Reading an antibody interface on a bacterial DUF3781 protein

The surface this antibody covers on its target, a bacterial DUF3781 domain-containing protein, combines hydrophobic side chains from helices, loops and a strand with exposed backbone, aspartates and histidines. The binder is an Fv, the paired heavy-chain and light-chain variable domains. Every structure and binding effect here comes from computation, not measurement.

Target sequence: MEHLLKAIIMERLCYTQLVYDRINRKLGLHLSPQEIESFVSDIIKCTDEAHILKKGKNYYISNGTVHIRITINSATYRVITVDKI

Starting design: VH: QVQLQESGAELVRPGASVKLSCKASGYTSTALVMNWVKQRPGQGLEWIGNIFVRYVFINYNQKFKDKATLTVDKSSNTAYIQLSSPTSEDSAVYYCTRTTDTDSYWGQGTTLTVSA VL: DIQLTQSPALMSASPGEKVTMTCSASSSVGTVYWYQQKPRSSPKPWIYLTNRLDSGVPARFSGSGSGTSYSLTISSMEAEDAATYYCQQNYQGPFTFGGGTKLELK

Predicted complex (target, then binder):
């Protein structure tokens, strides 16, 4: 249970074309789609499951180390957005 | 087995820019995030900012945004902090740290002394 | 910014005494981290994710808390425990540290 959710998220993570531009815009970055996927994956990997919150339809993955919250749909595992925190 | 090697102690005059370095070795993670922390003599700890090395994604404590500039040399895994227009209030030990949710490694600190 | 207030700023304890110090956050954080610092040394990671002991930390140490209220406890004071202890949050930028609790051997 403790490590299962993160493994499932990492396995099923998916992206829409629009989310790449959204992430670059919100963070002031100029990463390619492939780099965005690496960025999100790297952050999730180093985030402890204690910082993953399911609220409503979404998982909120908060990584204080990089000041990022990642929002993922809990049914589809689609990345919805990121926010600075 | 992560090791952080910080540059040596510095003595500078007010206004003379200074650049401190921290080299990370003994690890392989692509999620290398390097932080800088300030501690004045007999005082507590202040976080200055960090850099997510692979992506050059930089976060500053707003208090230090006009004082500190964080850079990195990705090929050598070396992080730098440059302090502009130093004053006596900048005299402190500067620690570099590498942190994740579950790991924290600290360098031994670099003492900066800004002469009166 | 999330302010962390540590109490007391200074305390002393005799060998064998139970020690409890607190870290209070100005708004809710999910976890805190604790560091031990002795004179002329860098801070040492001590407790992570509120209640997990870092490698090599003696079992007499424990951490607890949630929301805005956290504590570090030593079940039985030993001489080597004299140090300054800092709490830290990394829930929301900027990272902030508490002002520290200096623990002295009585």
């Amino acid at each position: 249970m403790e490590h299962l959710l993160k493994a499932i998220i990492m396995e099923r993570l998916c992206y829409t074309q629009l989310v790449y531009d959204r992430i670059n815009r919100k963070l002031g970055l100029h990463l390619s789609p492939q780099e965005i996927e690496s960025f999100v994956s790297d952050i999730i990997k180093c985030t402890d499951e204690a910082h993953i919150l399911k609220k409503g339809k979404n998982y909120y993955i908060s990584n204080g180390t990089v000041h990022i919250r990642i929002t993922i749909n809990s049914a589809t595992y689609r990345v919805i957005t990121v926010d600075k925190i | 087995q992560v090791q952080l090697q910080e540059s040596g102690a510095e003595l500078v005059r007010p206004g003379a820019s200074v650049k401190l370095s921290c080299k990370a070795s003994g690890y392989t993670s692509t999620a290398l995030v390097m932080n800088w922390v300030k501690q004045r003599p007999g005082q507590g700890l202040e976080w200055i900012g960090n850099i997510f090395v692979r992506y050059v994604f930089i976060n500053y404590n707003q208090k230090f945004k006009d004082k500190a500039t964080l850079t990195v040399d990705k090929s050598s895994n070396t992080a730098y902090i440059q302090l502009s227009s130093p004053t006596s209030e900048d005299s402190a030990v500067y620690y570099c740290t590498r942190t994740t949710d579950t790991d924290s490694y600290w360098g031994q600190g670099t003492t900066l002394t800004v002469s009166a | 910014d999330i302010q962390l207030t540590q109490s007391p700023a200074l305390m002393s304890a005799s060998p064998g005494e139970k020690v409890t110090m607190t870290c209070s956050a100005s708004s809710s954080v999910g976890t805190v981290y604790w560091y031990q610092q002795k004179p002329r040394s860098s801070p040492k990671p001590w407790i992570y994710l509120t209640n997990r002991l870092d490698s090599g930390v003696p079992a007499r140490f424990s951490g607890s808390g949630s929301g805005t209220s956290y504590s570090l406890t030593i079940s039985s004071m030993e001489a080597e425990d004299a140090a300054t202890y800092y709490c830290q949050q990394n829930y929301q930028g900027p990272f902030t540290f508490g002002g520290g609790t200096k623990l002295e051997l009585k």

Numbering runs sequentially along each chain, not by an antibody scheme. Each trial is compared with the working design, the best so far.

Is heavy-chain Phe57Tyr/light-chain Gln92Arg favourable or unfavourable for binding? Favourable, by prediction, and this becomes the working design. In CDR-H2, Tyr57 keeps its ring against the target's Leu27, Leu29 and Ile68, though it leaves Phe39 and Lys84 in this model. In CDR-L3, the longer Arg92 rests on target Ile85, which glutamine only grazed. Either substitution could supply the gain.

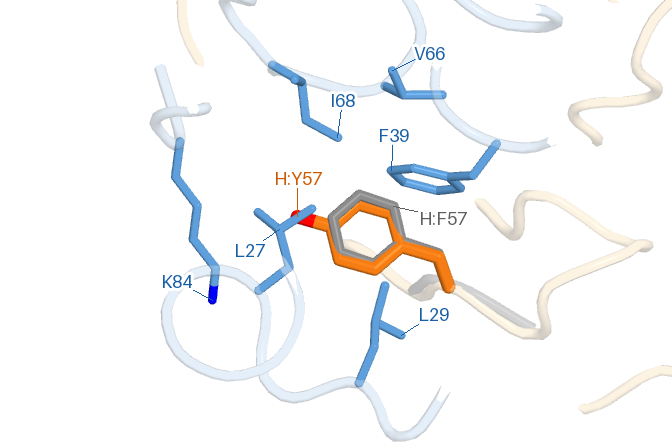
Heavy-chain Phe57Tyr near target Leu27, Leu29, Phe39 and Ile68, with the old side chain gray, the new one orange and target residues blue. Each close-up shows one of several predicted models, with close polar atoms joined by dashes; the text counts only contacts that most of the models share.

Would swapping in heavy-chain Tyr55Met/Asn59Tyr improve the design? No, it is a large predicted setback. In CDR-H2, Tyr55 lies against the target's Leu31, Ser38 and Phe39 and hydrogen-bonds to Ser38, Asp42 and nearby backbone. Methionine, lacking ring and hydroxyl, keeps only the Phe39 contact. Tyr59 also gives up asparagine's bond to the target's Val66 backbone, and the binder shifts.

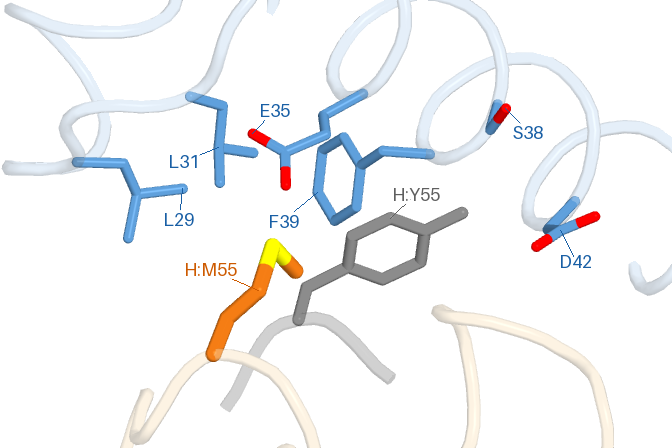
Heavy-chain Tyr55Met beside target Leu31, Ser38, Phe39 and Asp42.

What does light-chain Asn90Leu/Arg92Leu do to affinity? It reduces it, in the model. Leu92 still meets target Ile85, but Leu90 only brushes Gly64 and Thr65, where asparagine sat against Gly64. A branched hydrophobic side chain may fit this target loop poorly.

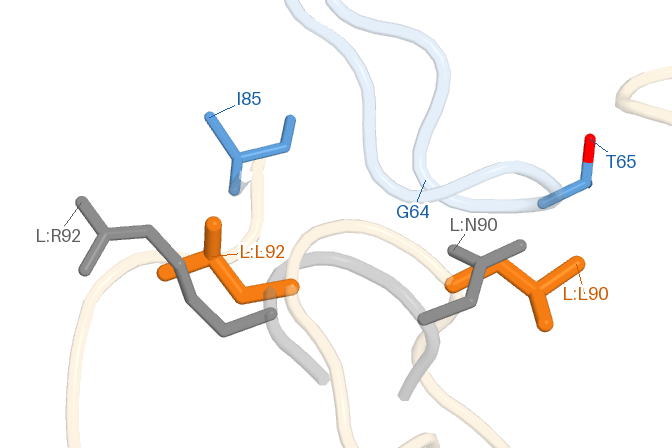
Light-chain Asn90Leu/Arg92Leu with target Gly64, Thr65 and Ile85.

Does the heavy-chain Val33Phe/Asp101Glu variant bind more tightly than the working design? No, it is predicted to bind far less tightly. In CDR-H1, the bulkier Phe33 adds target Cys46 to valine's contacts with Thr65 and Val66. In CDR-H3, Glu101 also lands on Cys46, abandoning aspartate's hydrogen bonds to the target's Asp48 backbone and His51. Light-chain bonds to Asp48 and the His51 side chain go too, suggesting that this polar patch is disrupted.

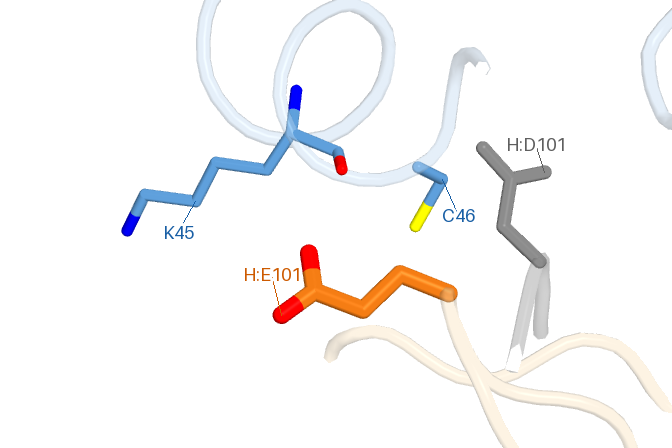
Heavy-chain Asp101Glu near target Lys45 and Cys46, with the old binder laid onto the new pose.

Is heavy-chain Tyr55Glu/light-chain Gly93Val deleterious to binding? Yes, severely so in the prediction. Glu55 finds no lasting contact, perhaps because its charge suits neither the target's hydrophobic residues nor acidic Asp42. Val93 touches target His67 but loses glycine's backbone hydrogen bond with Ile85.

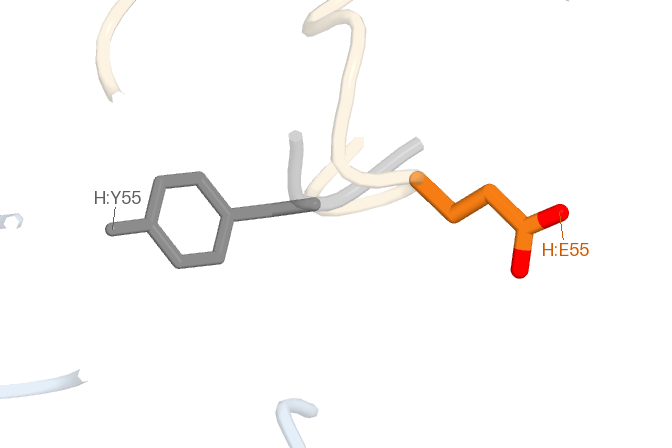
Heavy-chain Tyr55Glu, with the old binder laid onto the new pose and no target residue close enough to draw.

Is heavy-chain Phe52Tyr/Asp101Pro favourable or unfavourable? The prediction is unfavourable. Phe52, in CDR-H2, nestles against the target's Phe39, Ile43 and Val66, and tyrosine loses Ile43. Proline has no polar side chain to bond with the target's Asp48 backbone or His51, and it keeps no stable contact.

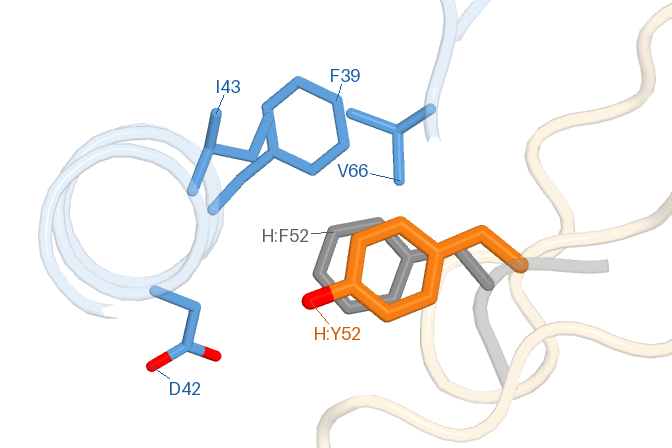
Heavy-chain Phe52Tyr among target Phe39, Asp42, Ile43 and Val66.

Would heavy-chain Asp101Glu/light-chain Thr31Asp be an improvement? Yes, a predicted improvement, and the working design takes both. Glu101 preserves the bonds to the target's Asp48 backbone and His51, and now also leans on that histidine. In CDR-L1, Asp31 bonds to His51 as threonine did, so two carboxylates attend one histidine, plausibly a good match. The earlier setback with Glu101 therefore probably reflects its pairing with heavy-chain Phe33.

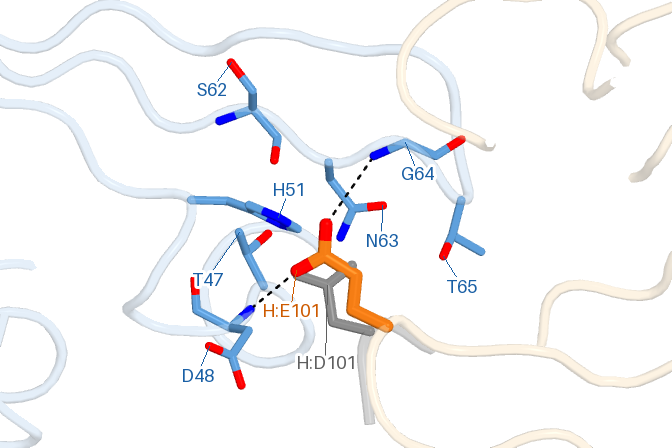
Heavy-chain Asp101Glu beside target Thr47, Asp48 and His51.

What does heavy-chain Tyr57Phe/Glu101Asp do to affinity? These two reversions lower the computed affinity. Phe57 actually touches more of the target, adding Val66 and Lys84, while Asp101 keeps its hydrogen bonds but rests on Asp48 instead of His51. Glutamate's reach or tyrosine's hydroxyl may matter, but the contacts do not settle which.

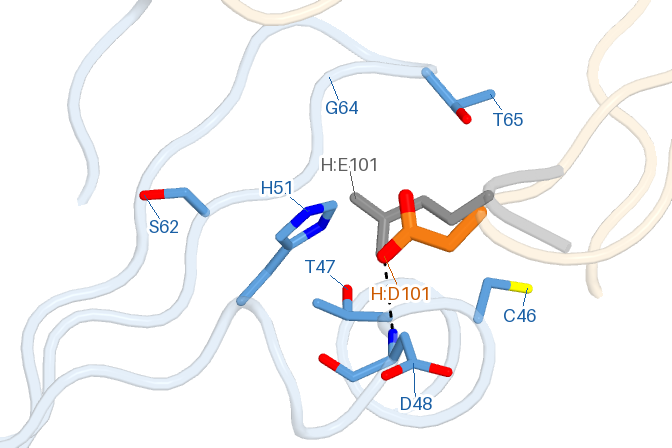
Heavy-chain Glu101Asp beside target Thr47, Asp48 and His51.

Does the heavy-chain Phe52Gly/light-chain Asp31Leu variant bind more tightly? No, the model has it binding much less tightly. Glycine vacates the target's Phe39, Ile43 and Val66 patch, and heavy-chain Leu32 moves in to cover only part of it. The new light-chain leucine cannot hydrogen-bond to target His51, so a hydrophobic and a polar contact disappear together.

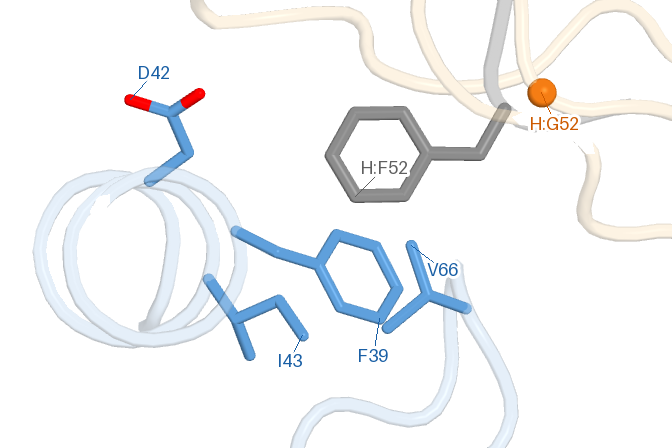
Heavy-chain Phe52Gly facing target Phe39, Ile43 and Val66.

Is heavy-chain Arg54Lys/Tyr55Arg deleterious? Yes, it is expected to do great harm. In CDR-H2, Lys54 preserves arginine's salt bridge to target Asp42 and adds a bond to Ser38. Arg55 reaches the target's Leu31, Glu35 and Phe39 and also bonds to Ser38, but loses tyrosine's bonds to Asp42 and the helix backbone. A flexible, charged side chain seems a poor stand-in for that ring.

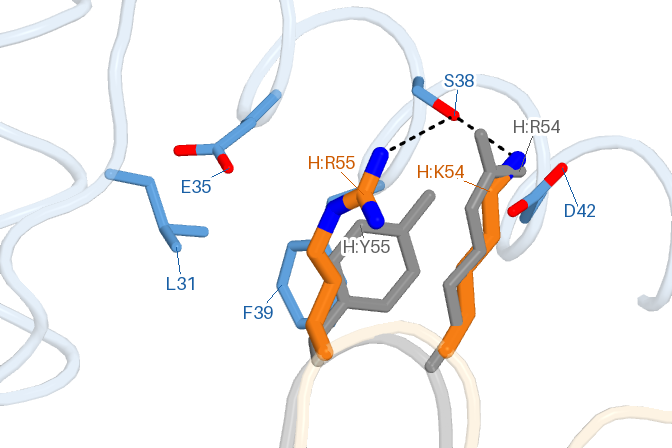
Heavy-chain Arg54Lys/Tyr55Arg near target Leu31, Glu35, Ser38, Phe39 and Asp42.

Is heavy-chain Thr100Ser/light-chain Leu49Arg favourable or unfavourable? Neither; it looks neutral in the model and is not kept. Ser100, like threonine, only skims target Thr65. In CDR-L2, Arg49 turns leucine's contact with target Asp48 into a salt bridge, but light-chain Arg52 loses its own bridge there and light-chain Asp31 lets go of His51. The changes may simply cancel.

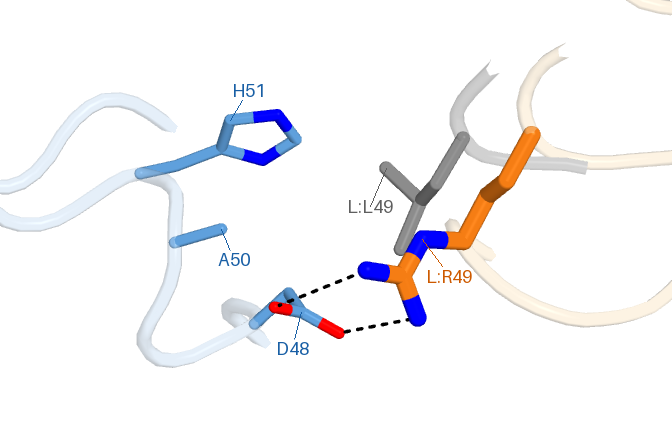
Light-chain Leu49Arg near target Asp48, Ala50 and His51.

Would heavy-chain Arg54Tyr/light-chain Phe95Asp improve the design? Yes, the prediction improves, and this becomes the working design. Tyr54 surrenders the salt bridge to target Asp42 and makes no lasting contact. In CDR-L3, Asp95 exchanges phenylalanine's packing on the target's Gly64, Thr65 and His67 for a hydrogen bond to His67, which the backbone of light-chain Asn90 now also bonds. A small polar residue may suit this histidine better, though its effect is not isolated.

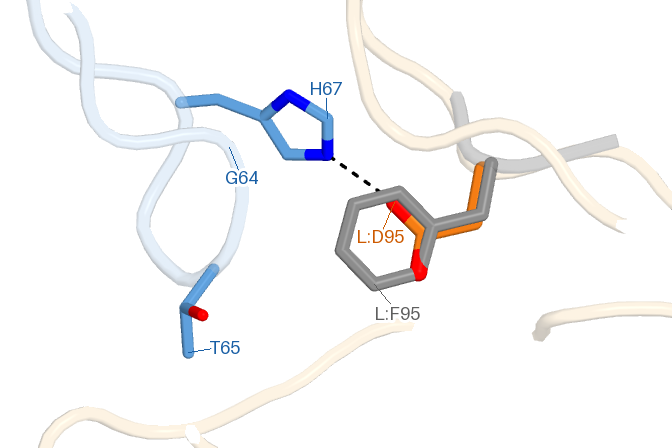
Light-chain Phe95Asp beside target Gly64, Thr65 and His67.

What does heavy-chain Tyr55Leu/light-chain Asp95Tyr do to affinity? It sharply reduces predicted affinity. The variant cannot be placed reliably on the target, so its contacts are unknown. Leucine cannot reproduce Tyr55's hydrogen bonds around target Ser38 and Asp42, and Tyr95 puts a large ring where aspartate bonded to His67. Either could be responsible.

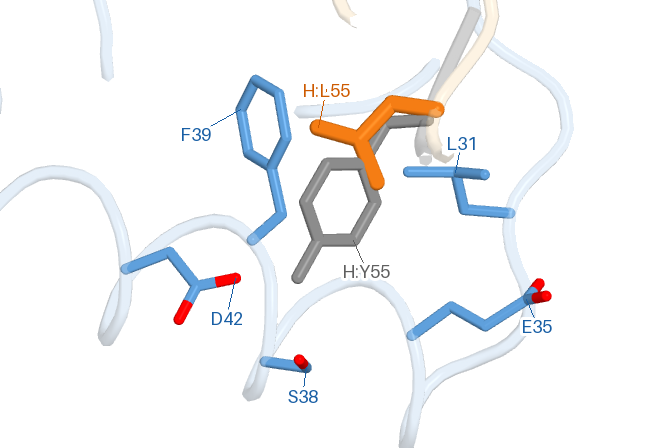
Heavy-chain Tyr55Leu, laid onto the earlier design's pose, near target Leu31, Ser38, Phe39 and Asp42.

Does the heavy-chain Phe52Tyr/light-chain Leu49Val variant bind more tightly? No, less tightly, by prediction. Tyr52 retains the target's Phe39, Ile43 and Val66 this time, but nearby heavy-chain Tyr55 loses a bond to Ser38 and its packing on Asp42. The shorter Val49 leaves target Asp48 and hardly reaches His51. Both Tyr52 variants fare worse, hinting that a hydroxyl is unwelcome in this hydrophobic spot.

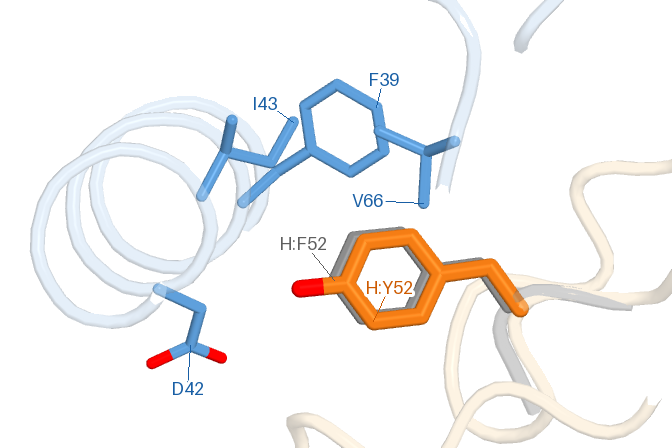
Heavy-chain Phe52Tyr against target Phe39, Asp42, Ile43 and Val66.

Is light-chain Leu49Ile/Asp95Thr deleterious? No, it is modelled as neutral, and the working design stands. Ile49 holds target Asp48 and adds His51, while Thr95 keeps the hydrogen bond to His67. That bond may matter more than the charge at position 95.

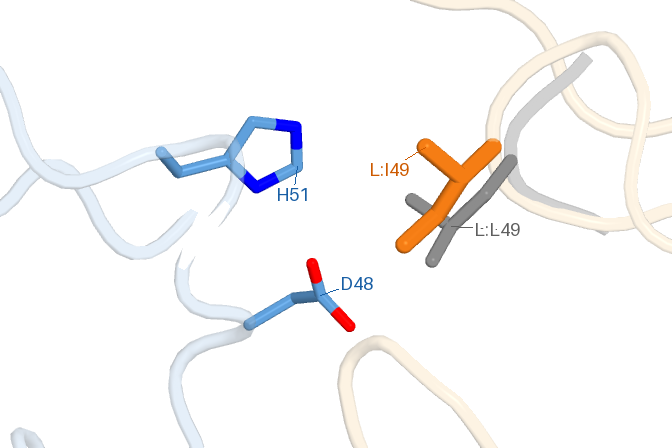
Light-chain Leu49Ile beside target Asp48 and His51.

Is light-chain Tyr91Ala/Arg92Tyr favourable or unfavourable? Neither, in the prediction, so it is not adopted. Position 91 hardly touches the target with either side chain. Tyr92 rests on target Ile85 as arginine did, and removing the positive charge near target Arg69 brings no evident gain.

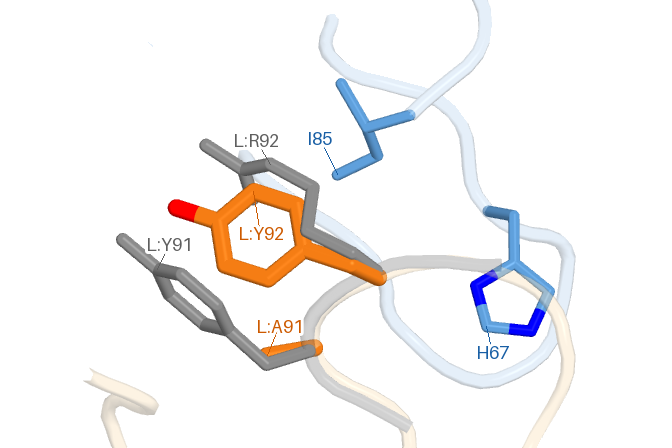
Light-chain Tyr91Ala/Arg92Tyr near target His67 and Ile85.

The best design overall carries heavy-chain Arg54Tyr/Phe57Tyr/Asp101Glu and light-chain Thr31Asp/Gln92Arg/Phe95Asp. It is predicted to bind far better than the start, with a confidently modelled interface.

Final design: VH: QVQLQESGAELVRPGASVKLSCKASGYTSTALVMNWVKQRPGQGLEWIGNIFVYYVYINYNQKFKDKATLTVDKSSNTAYIQLSSPTSEDSAVYYCTRTTETDSYWGQGTTLTVSA VL: DIQLTQSPALMSASPGEKVTMTCSASSSVGDVYWYQQKPRSSPKPWIYLTNRLDSGVPARFSGSGSGTSYSLTISSMEAEDAATYYCQQNYRGPDTFGGGTKLELK

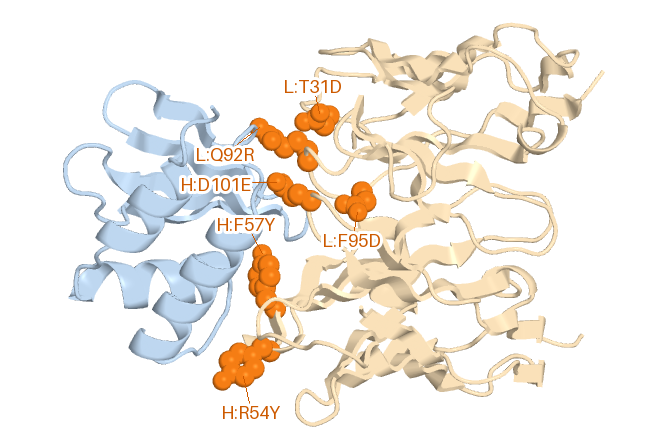
The whole final complex, with the target pale blue, the binder pale orange and side chains that differ from the start as orange spheres.

Because substitutions came in pairs, lessons about single positions are inferences. The predictions favour an aromatic core in the heavy chain: Phe52 on the target's Phe39, Ile43 and Val66, Tyr57 on Leu27, Leu29 and Ile68, and above all Tyr55, which both packs and hydrogen-bonds around Ser38, Phe39 and Asp42. Around that core they favour polar partners for the target's histidines: heavy-chain Glu101 and light-chain Asp31 at His51, and aspartate or threonine at light-chain 95 for His67. Light-chain 49, 91 and 92 look more tolerant, and the salt bridge from heavy-chain 54 appears dispensable.

The predictions argue against replacing heavy-chain Tyr55, since every variant that does so fares far worse. They also discourage removing the heavy-chain Phe52 ring or adding a hydroxyl to it, adding bulk at heavy-chain 33, and trading the hydrogen-bonding partners of target His51 for nonpolar residues.